Fitting a nanobody to a myxobacterial carrier domain

How does a small protein grip a surface where greasy and polar side chains sit side by side? Hydrocarbon must be covered closely, while any polar group cut off from water needs a new partner. That is the problem posed by this largely helical site on a carrier domain-containing protein from Myxococcales. Every structure and outcome here is computed, and none has been checked by experiment.

The target: MIARKDAYEIVLESLKEVFAQIGTPPPESLGEQTVLVGTDAVLDSLGVVQLIVEVEQRVESTHGVSITLANDKAMSARNSPFRTVGVLADHVIATAEEAAS

The starting nanobody: QVQLQESGGGLVQPGGSLRLSCAASGDIPSDTLLGWYRQSPGKQRELVATIDSDGNAVHVYSVKGRFTISRENAKNAWYLQMNSLKPEDTGVYYCHALPRLEILSWGQGTQVTVSS

Backbone model:
Amino acid sequence: MIARKDAYEIVLESLKEVFAQIGTPPPESLGEQTVLVGTDAVLDSLGVVQLIVEVEQRVESTHGVSITLANDKAMSARNSPFRTVGVLADHVIATAEEAAS
Amino acid sequence: QVQLQESGGGLVQPGGSLRLSCAASGDIPSDTLLGWYRQSPGKQRELVATIDSDGNAVHVYSVKGRFTISRENAKNAWYLQMNSLKPEDTGVYYCHALPRLEILSWGQGTQVTVSS
Repeated sequence: MIARKDAYEIVLESLKEVFAQIGTPPPESLGEQTVLVGTDAVLDSLGVVQLIVEVEQRVESTHGVSITLANDKAMSARNSPFRTVGVLADHVIATAEEAAS
Repeated sequence: QVQLQESGGGLVQPGGSLRLSCAASGDIPSDTLLGWYRQSPGKQRELVATIDSDGNAVHVYSVKGRFTISRENAKNAWYLQMNSLKPEDTGVYYCHALPRLEILSWGQGTQVTVSS
């Protein structure tokens, strides 16, 4: 199980890493409400995929859980689980719980 | 209406190579992410690689250095060059088109089997 605080920190650290890798300065503030997909998103679509890949790797390296965030269910969901940092952190928890079952 | 068709799968020994192709019929919006997913036996489909309209690509860590996605915009086609194949790469490979991350289009899949 991954605590919500830990999932949130993983997503934030992964997001900072993506900005560093693409060479784009991050916005002045990053938090739960930071938009990842849609209007006012801080990343383009490829950047979001890169973030997903980074989060998956960091979850595995820090918690020993192999998760797939961009699965069929997530990609077809009416409400995108990638919309904001906070929603993505919730998706990490839910996906990790499914992998542990 | 876009239809996607994969080809290039097959049986290969560990360490071998395959090149997958995806052909699209119909119009793909110019800013669509194109990619490859795979489904190993008993698992969900997982991302393998994706590429944007400028040719910038993201590969998952398990295939970095071994697989390379590419695209040929004039042909509405994209490819997955798979080198140094391992048994764990066995599965059905699907190409997909992903406008704005919220819409999926899948092909029918092509089987890749890596076995002695």

Numbering runs sequentially along each chain, rather than by an antibody scheme. In the starting model, the binder's CDR1 and CDR2 loops cover the target's S45, L46, V49, Q50 and V53, while CDR3 reaches S45, V48 and M75. The framework adds polar links: binder Y37 hydrogen-bonds to the backbone of target A70, binder Y61 hydrogen-bonds to target E54, and binder R45 forms a salt bridge with target D72. Each step modifies the best design so far, called the template, and is judged against it.

1. We begin in CDR3 with L to M at position 98 and E to I at position 102. L98 rests on the target's M75, and E102 has no lasting contact. Grafting these changes onto the template improves its predicted grip. M98 stays on M75, I102 grazes it, and binder L101 now reaches target V37. A greasier loop may suit the methionine, though the credit cannot be divided. Both changes carry forward.

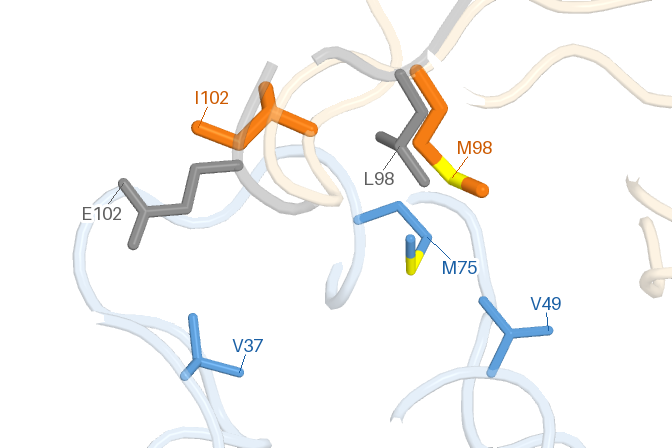
L to M at 98 and E to I at 102 near target V37, V49 and M75, with old side chains gray, new ones orange and target residues blue. Throughout, dashed lines are the polar contacts of just the one model drawn; some don't hold up in repeat predictions, and the text doesn't count them.

2. Next come L to T at position 33 and D to Y at position 52. L33 lies against the target's S45 and L46, and D52 also leans on L46. After these changes, the predicted affinity is far lower. The model finds no convincing bound arrangement, so there are no contacts to inspect. Disturbing two neighbors of L46 together may be too much.

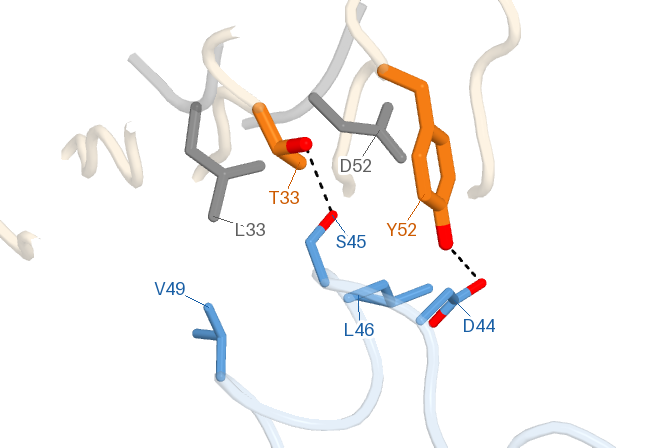
L to T at 33 and D to Y at 52 beside target D44, S45, L46 and V49.

3. This step pairs L to V at position 33 with I to L at position 103. L33 covers the target's S45 and L46, while I103 sits against M75. The pair sharply weakens predicted affinity, and no reliable placement emerges. Valine is greasy but shorter than leucine, so it may fall short of the target, although the second change could also contribute.

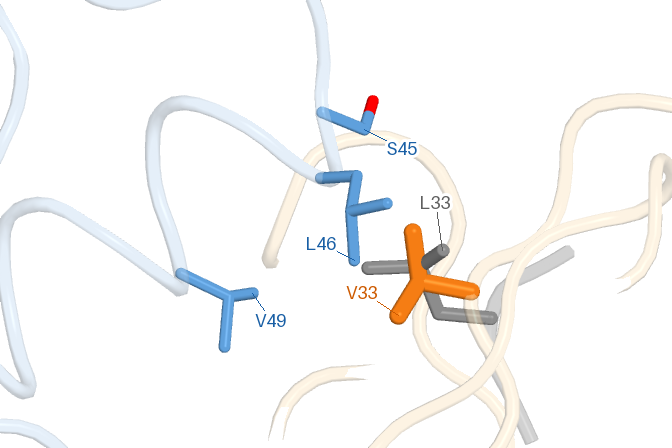
L to V at 33 beside target S45, L46 and V49.

4. L to V at position 33 returns, now with I to L at position 102. The old side chains meet the target's S45 and L46 and, faintly, M75, respectively. The modelled interface is likely far worse than the template's, again without a dependable pose. Two such results with different partners cast suspicion on V33.

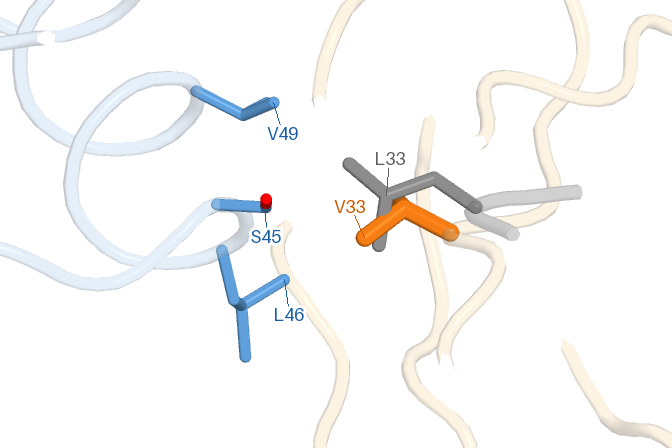
L to V at 33, with target S45, L46 and V49 drawn.

5. Here the changes are N to I at position 56 and M to W at position 98. N56 skims the target's L46, and M98 lies on M75. As far as predicted binding goes, they are detrimental. Yet I56 settles against L46, and W98 reaches V49 as well as M75. Perhaps the rigid ring fits less comfortably than methionine, but the contacts alone do not explain the loss.

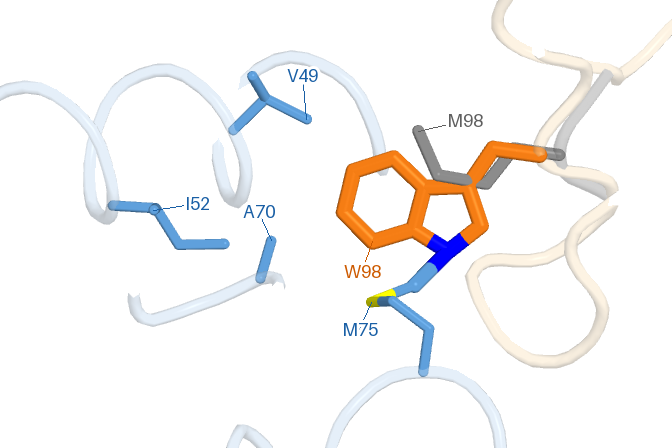
M to W at 98 among target V49, I52, A70 and M75.

6. Now try A to L at position 57 and I to L at position 103. A57 just brushes the target's L46, while I103 presses on M75. Grafting them onto the template loosens its predicted grip. L57 still only brushes L46, L103 merely skims D72, M75 and S76, and binder L101 loses target V37. Moving the branch point at 103 may unsettle the loop.

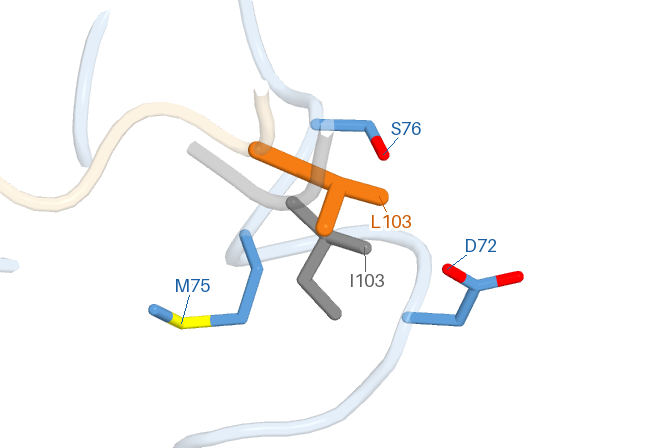
I to L at 103 near target D72, M75 and S76.

7. The changes are A to G at position 57 and L to V at position 101. A57 grazes the target's L46, whereas L101 nestles against V37, S45 and V48. Afterward, the computed affinity is lower. G57 has no steady partner, and V101 trades all three contacts for M75. Valine is probably too short to span this patch, and glycine may add unhelpful flexibility.

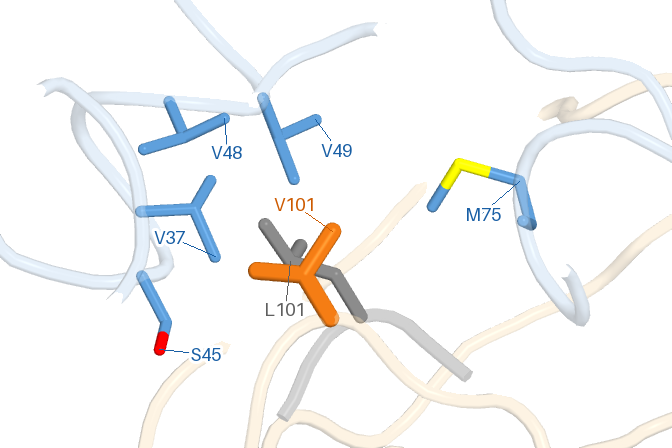
L to V at 101 amid target V37, S45, V48, V49 and M75.

8. Consider L to Y at position 33 and V to I at position 58. L33 meets the target's S45 and L46, and V58 lies across L46, V49, Q50 and V53. The pair greatly weakens predicted affinity, leaving no trustworthy pose. With so many neighbors, position 58 may lack room for another carbon, but this step cannot separate that from the tyrosine's effect.

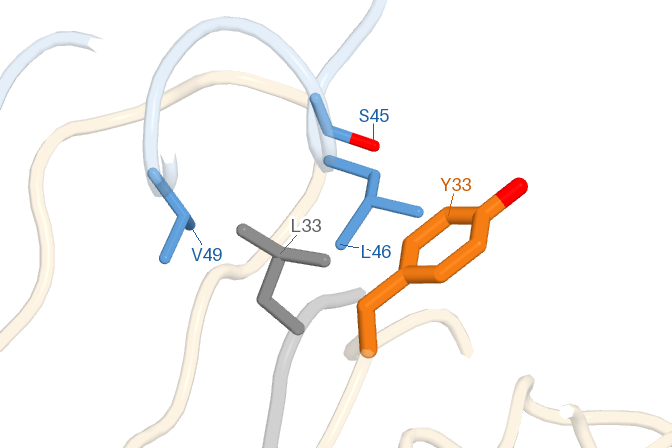
L to Y at 33 beside target S45, L46 and V49.

9. Back in CDR3, we have P to R at position 99 and R to D at position 100. P99 makes no consistent contact, and R100 lightly touches the target's S45. The modelled interface is likely better than the template's. R99 finds no steady partner, D100 skims V37 and S45, and binder T50 shifts from target V49 to L46. These contacts offer little explanation, though removing proline could let the loop settle differently. Both changes join the template.

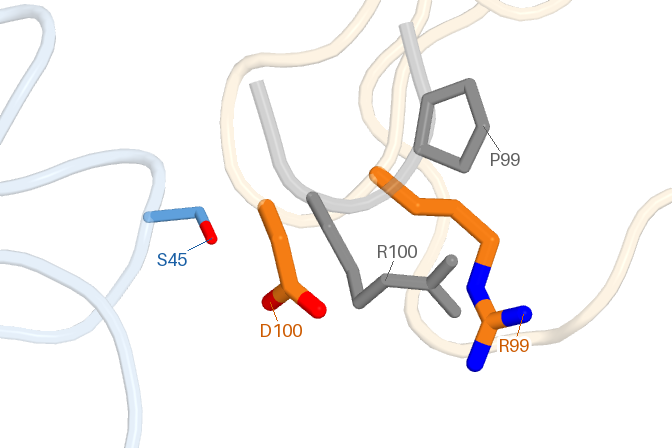
P to R at 99 and R to D at 100 near target S45.

10. This step combines D to Y at position 52 with I to V at position 102. D52 leans on the target's L46, and I102 grazes M75. For predicted binding, the combination is detrimental. Y52 hardly reaches L46, binder T50 slips from L46 to V49, and V102 still grazes M75. The ring seems to fit beside L46 less well than the small aspartate.

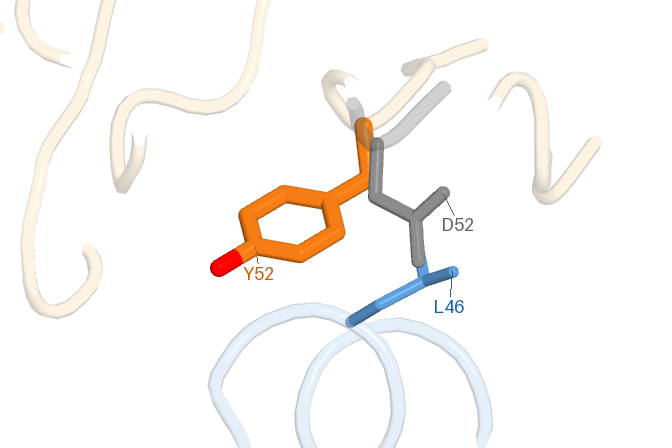
D to Y at 52 beside target L46.

11. D to Y at position 52 now comes with I to E at position 102, again replacing contacts with the target's L46 and, faintly, M75. Grafting this pair onto the template greatly loosens its predicted grip, and no credible pose remains. Only position 102 differs from step 10, so alongside Y52, valine is preferred to glutamate. A charge may be unwelcome near the greasy M75.

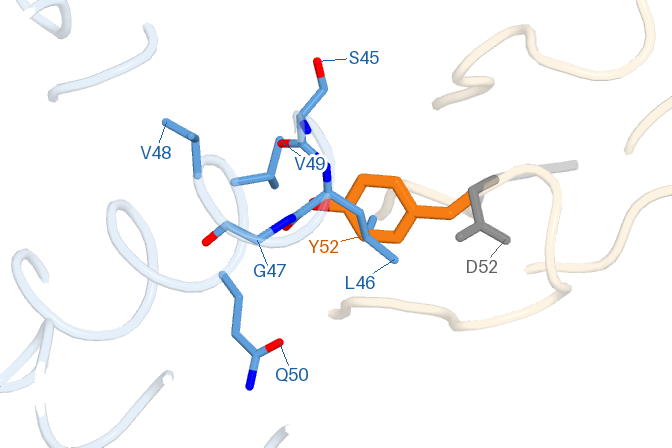
D to Y at 52, laid onto the template's pose, with target S45, L46, G47, V48, V49 and Q50.

12. Next are L to M at position 33 and L to A at position 101. L33 covers the target's S45 and L46, and L101 in the current template rests on V37, V48 and M75. After these changes, the expected affinity is much lower. M33 keeps both partners, but A101 only skims V37 and M75, and binder T50 moves from target L46 to V49. Poor filling at 101 is the likelier cause.

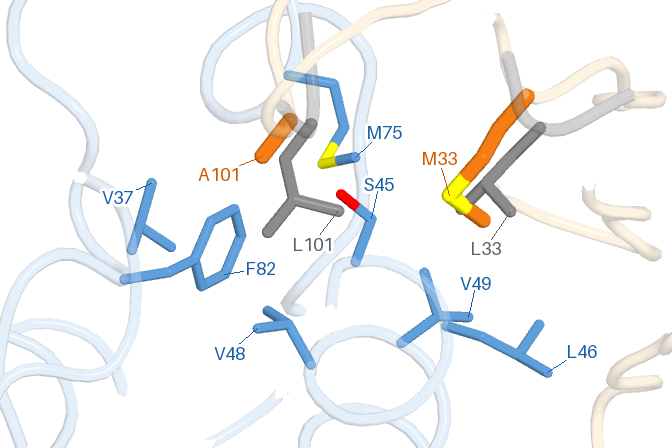
L to M at 33 and L to A at 101 with target V37, S45, L46, V48, V49, M75 and F82.

13. Take L to W at position 33 and N to V at position 56. Both old residues meet the target's L46, N56 only faintly, and L33 also touches S45. The pair severely weakens predicted affinity, and the binder cannot be placed with confidence. Tryptophan's double ring may be awkward here, though the valine's part is unknown.

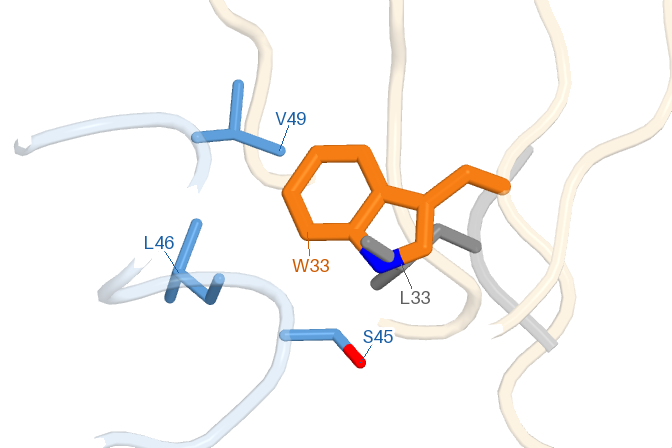
L to W at 33 beside target S45, L46 and V49.

14. L to Y at position 33 is now paired with L to F at position 101. L33 lies on the target's S45 and L46, and L101 on V37, V48 and M75. The modelled interface is likely about equal to the template's. Y33 keeps both contacts, so tyrosine can fit here, despite step 8. F101 adds target S45, V49, I52 and F82, and binder T50 gains V49, but binder M98 loses M75. Gains and losses may cancel, and the template stays.

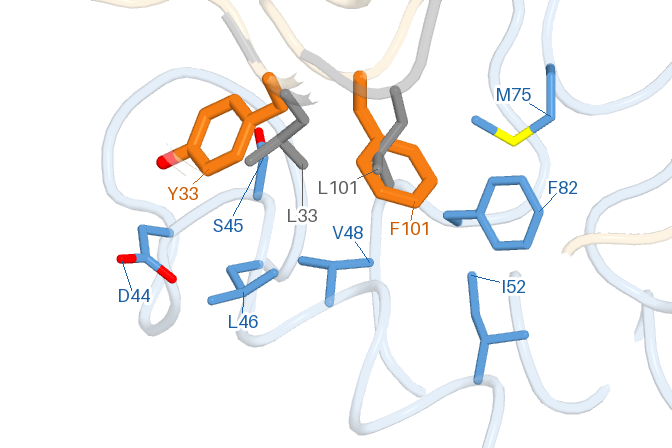
L to Y at 33 and L to F at 101 among target D44, S45, L46, V48, I52, M75 and F82.

15. Here we have V to M at position 58 and I to L at position 103. V58 spans the target's L46, V49, Q50 and V53, while I103 packs against M75 and shares a backbone hydrogen bond with it. For predicted binding, the changes are strongly detrimental. M58 loses L46, as do binder T50 and D52, and L103 keeps its packing but not the bond. Compact, branched side chains may hold both regions in register.

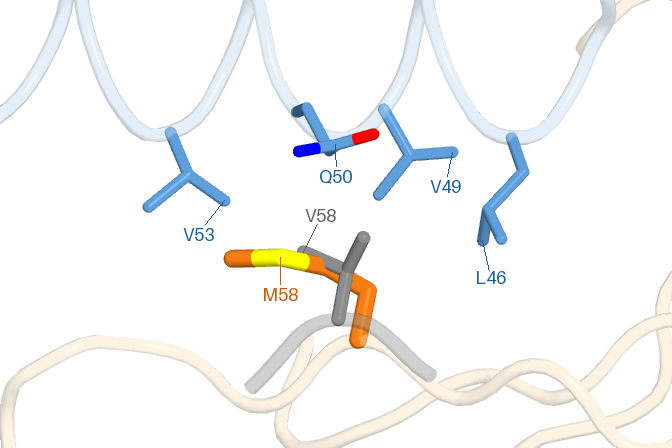
V to M at 58 over target L46, V49, Q50 and V53.

16. The changes are T to K at position 50 and I to F at position 102. T50 sits on the target's L46, and I102 brushes M75. Grafting them onto the template markedly loosens its predicted grip. K50 lies on V49, F102 has no lasting contact, and the hydrogen bonds from binder Y37 and I103 disappear. Putting a charge against hydrocarbon is a plausible cost.

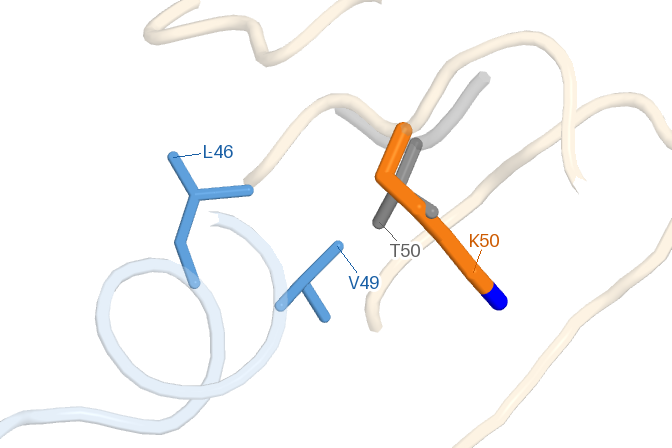
T to K at 50 beside target L46 and V49.

17. Now come T to Y at position 50 and D to E at position 100. T50 meets the target's L46, and D100 skims V37 and S45. After these changes, the predicted affinity is lower. E100 keeps the same light contacts, while Y50 trades L46 for V49. Since an uncharged residue also shifts this way, size may matter at 50.

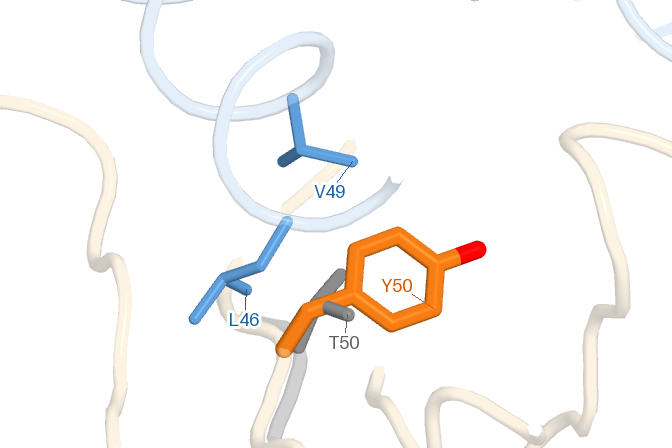
Y in place of T at 50, near target L46 and V49.

18. This step joins T to S at position 50 and I to R at position 103. T50 rests on the target's L46, and I103 holds M75 by packing and a backbone bond. The pair weakens predicted affinity. S50 only grazes L46 and V49, R103 skims D72, M75 and S76 without a salt bridge, and the hydrogen bonds from positions 37 and 103 are gone. Both changes give up branched hydrocarbon that probably helps seat the binder.

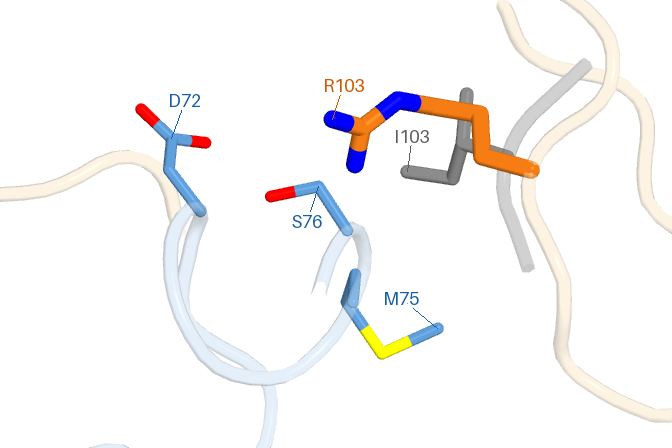
I to R at 103 near target D72, M75 and S76.

19. We have L to I at position 101 and L to I at position 104. L101 contacts the target's V37, V48 and M75, while L104 has no steady contact in this template. The modelled interface is likely better than the template's. I101 keeps those partners and adds S45 and F82, and I104 remains without one. A closer fit at 101 is the natural inference, though 104 could act indirectly. Both changes are kept.

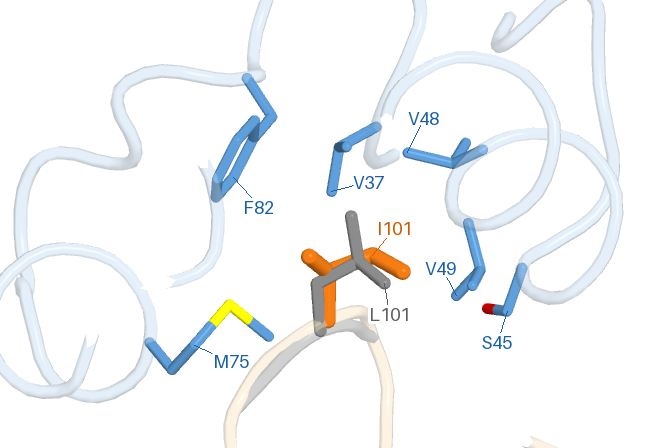
L to I at 101 among target V37, S45, V48, V49, M75 and F82.

The best design overall comes from step 19 and carries the changes from steps 1, 9 and 19, all in CDR3. Its interface is modelled with confidence, and it is predicted to bind far better than the start.

The final sequence: QVQLQESGGGLVQPGGSLRLSCAASGDIPSDTLLGWYRQSPGKQRELVATIDSDGNAVHVYSVKGRFTISRENAKNAWYLQMNSLKPEDTGVYYCHAMRDIIIISWGQGTQVTVSS

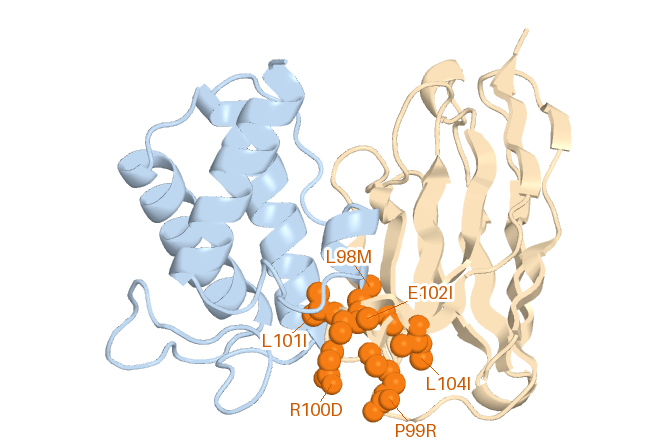
The whole final complex, with the target pale blue, the binder pale orange and side chains that differ from the start as orange spheres.

So what does this target want? Because the changes come in pairs, most single-position preferences are inferences. Around the target's L46, the predictions favor the original binder residues: leucine at 33, threonine at 50, aspartate at 52 and a compact valine at 58. Tyrosine at 33 is tolerated in one pairing, with F101.

Around the target's V37, V48, M75 and F82, they favor medium-sized hydrophobic side chains: methionine at binder position 98, isoleucine at 101, and isoleucine at 103, which also bonds to M75 through its backbone. The framework's Y37, R45 and Y61, never varied here, supply polar links to target A70, D72 and E54.

The predictions argue against shortening 33 or 101, enlarging 52 or 58, replacing T50 or I103, and putting charge at 102. Extra bulk brings no predicted gain in these pairings, even when it touches more of the target. What the models favor is a close fit that keeps the neighboring contacts in place.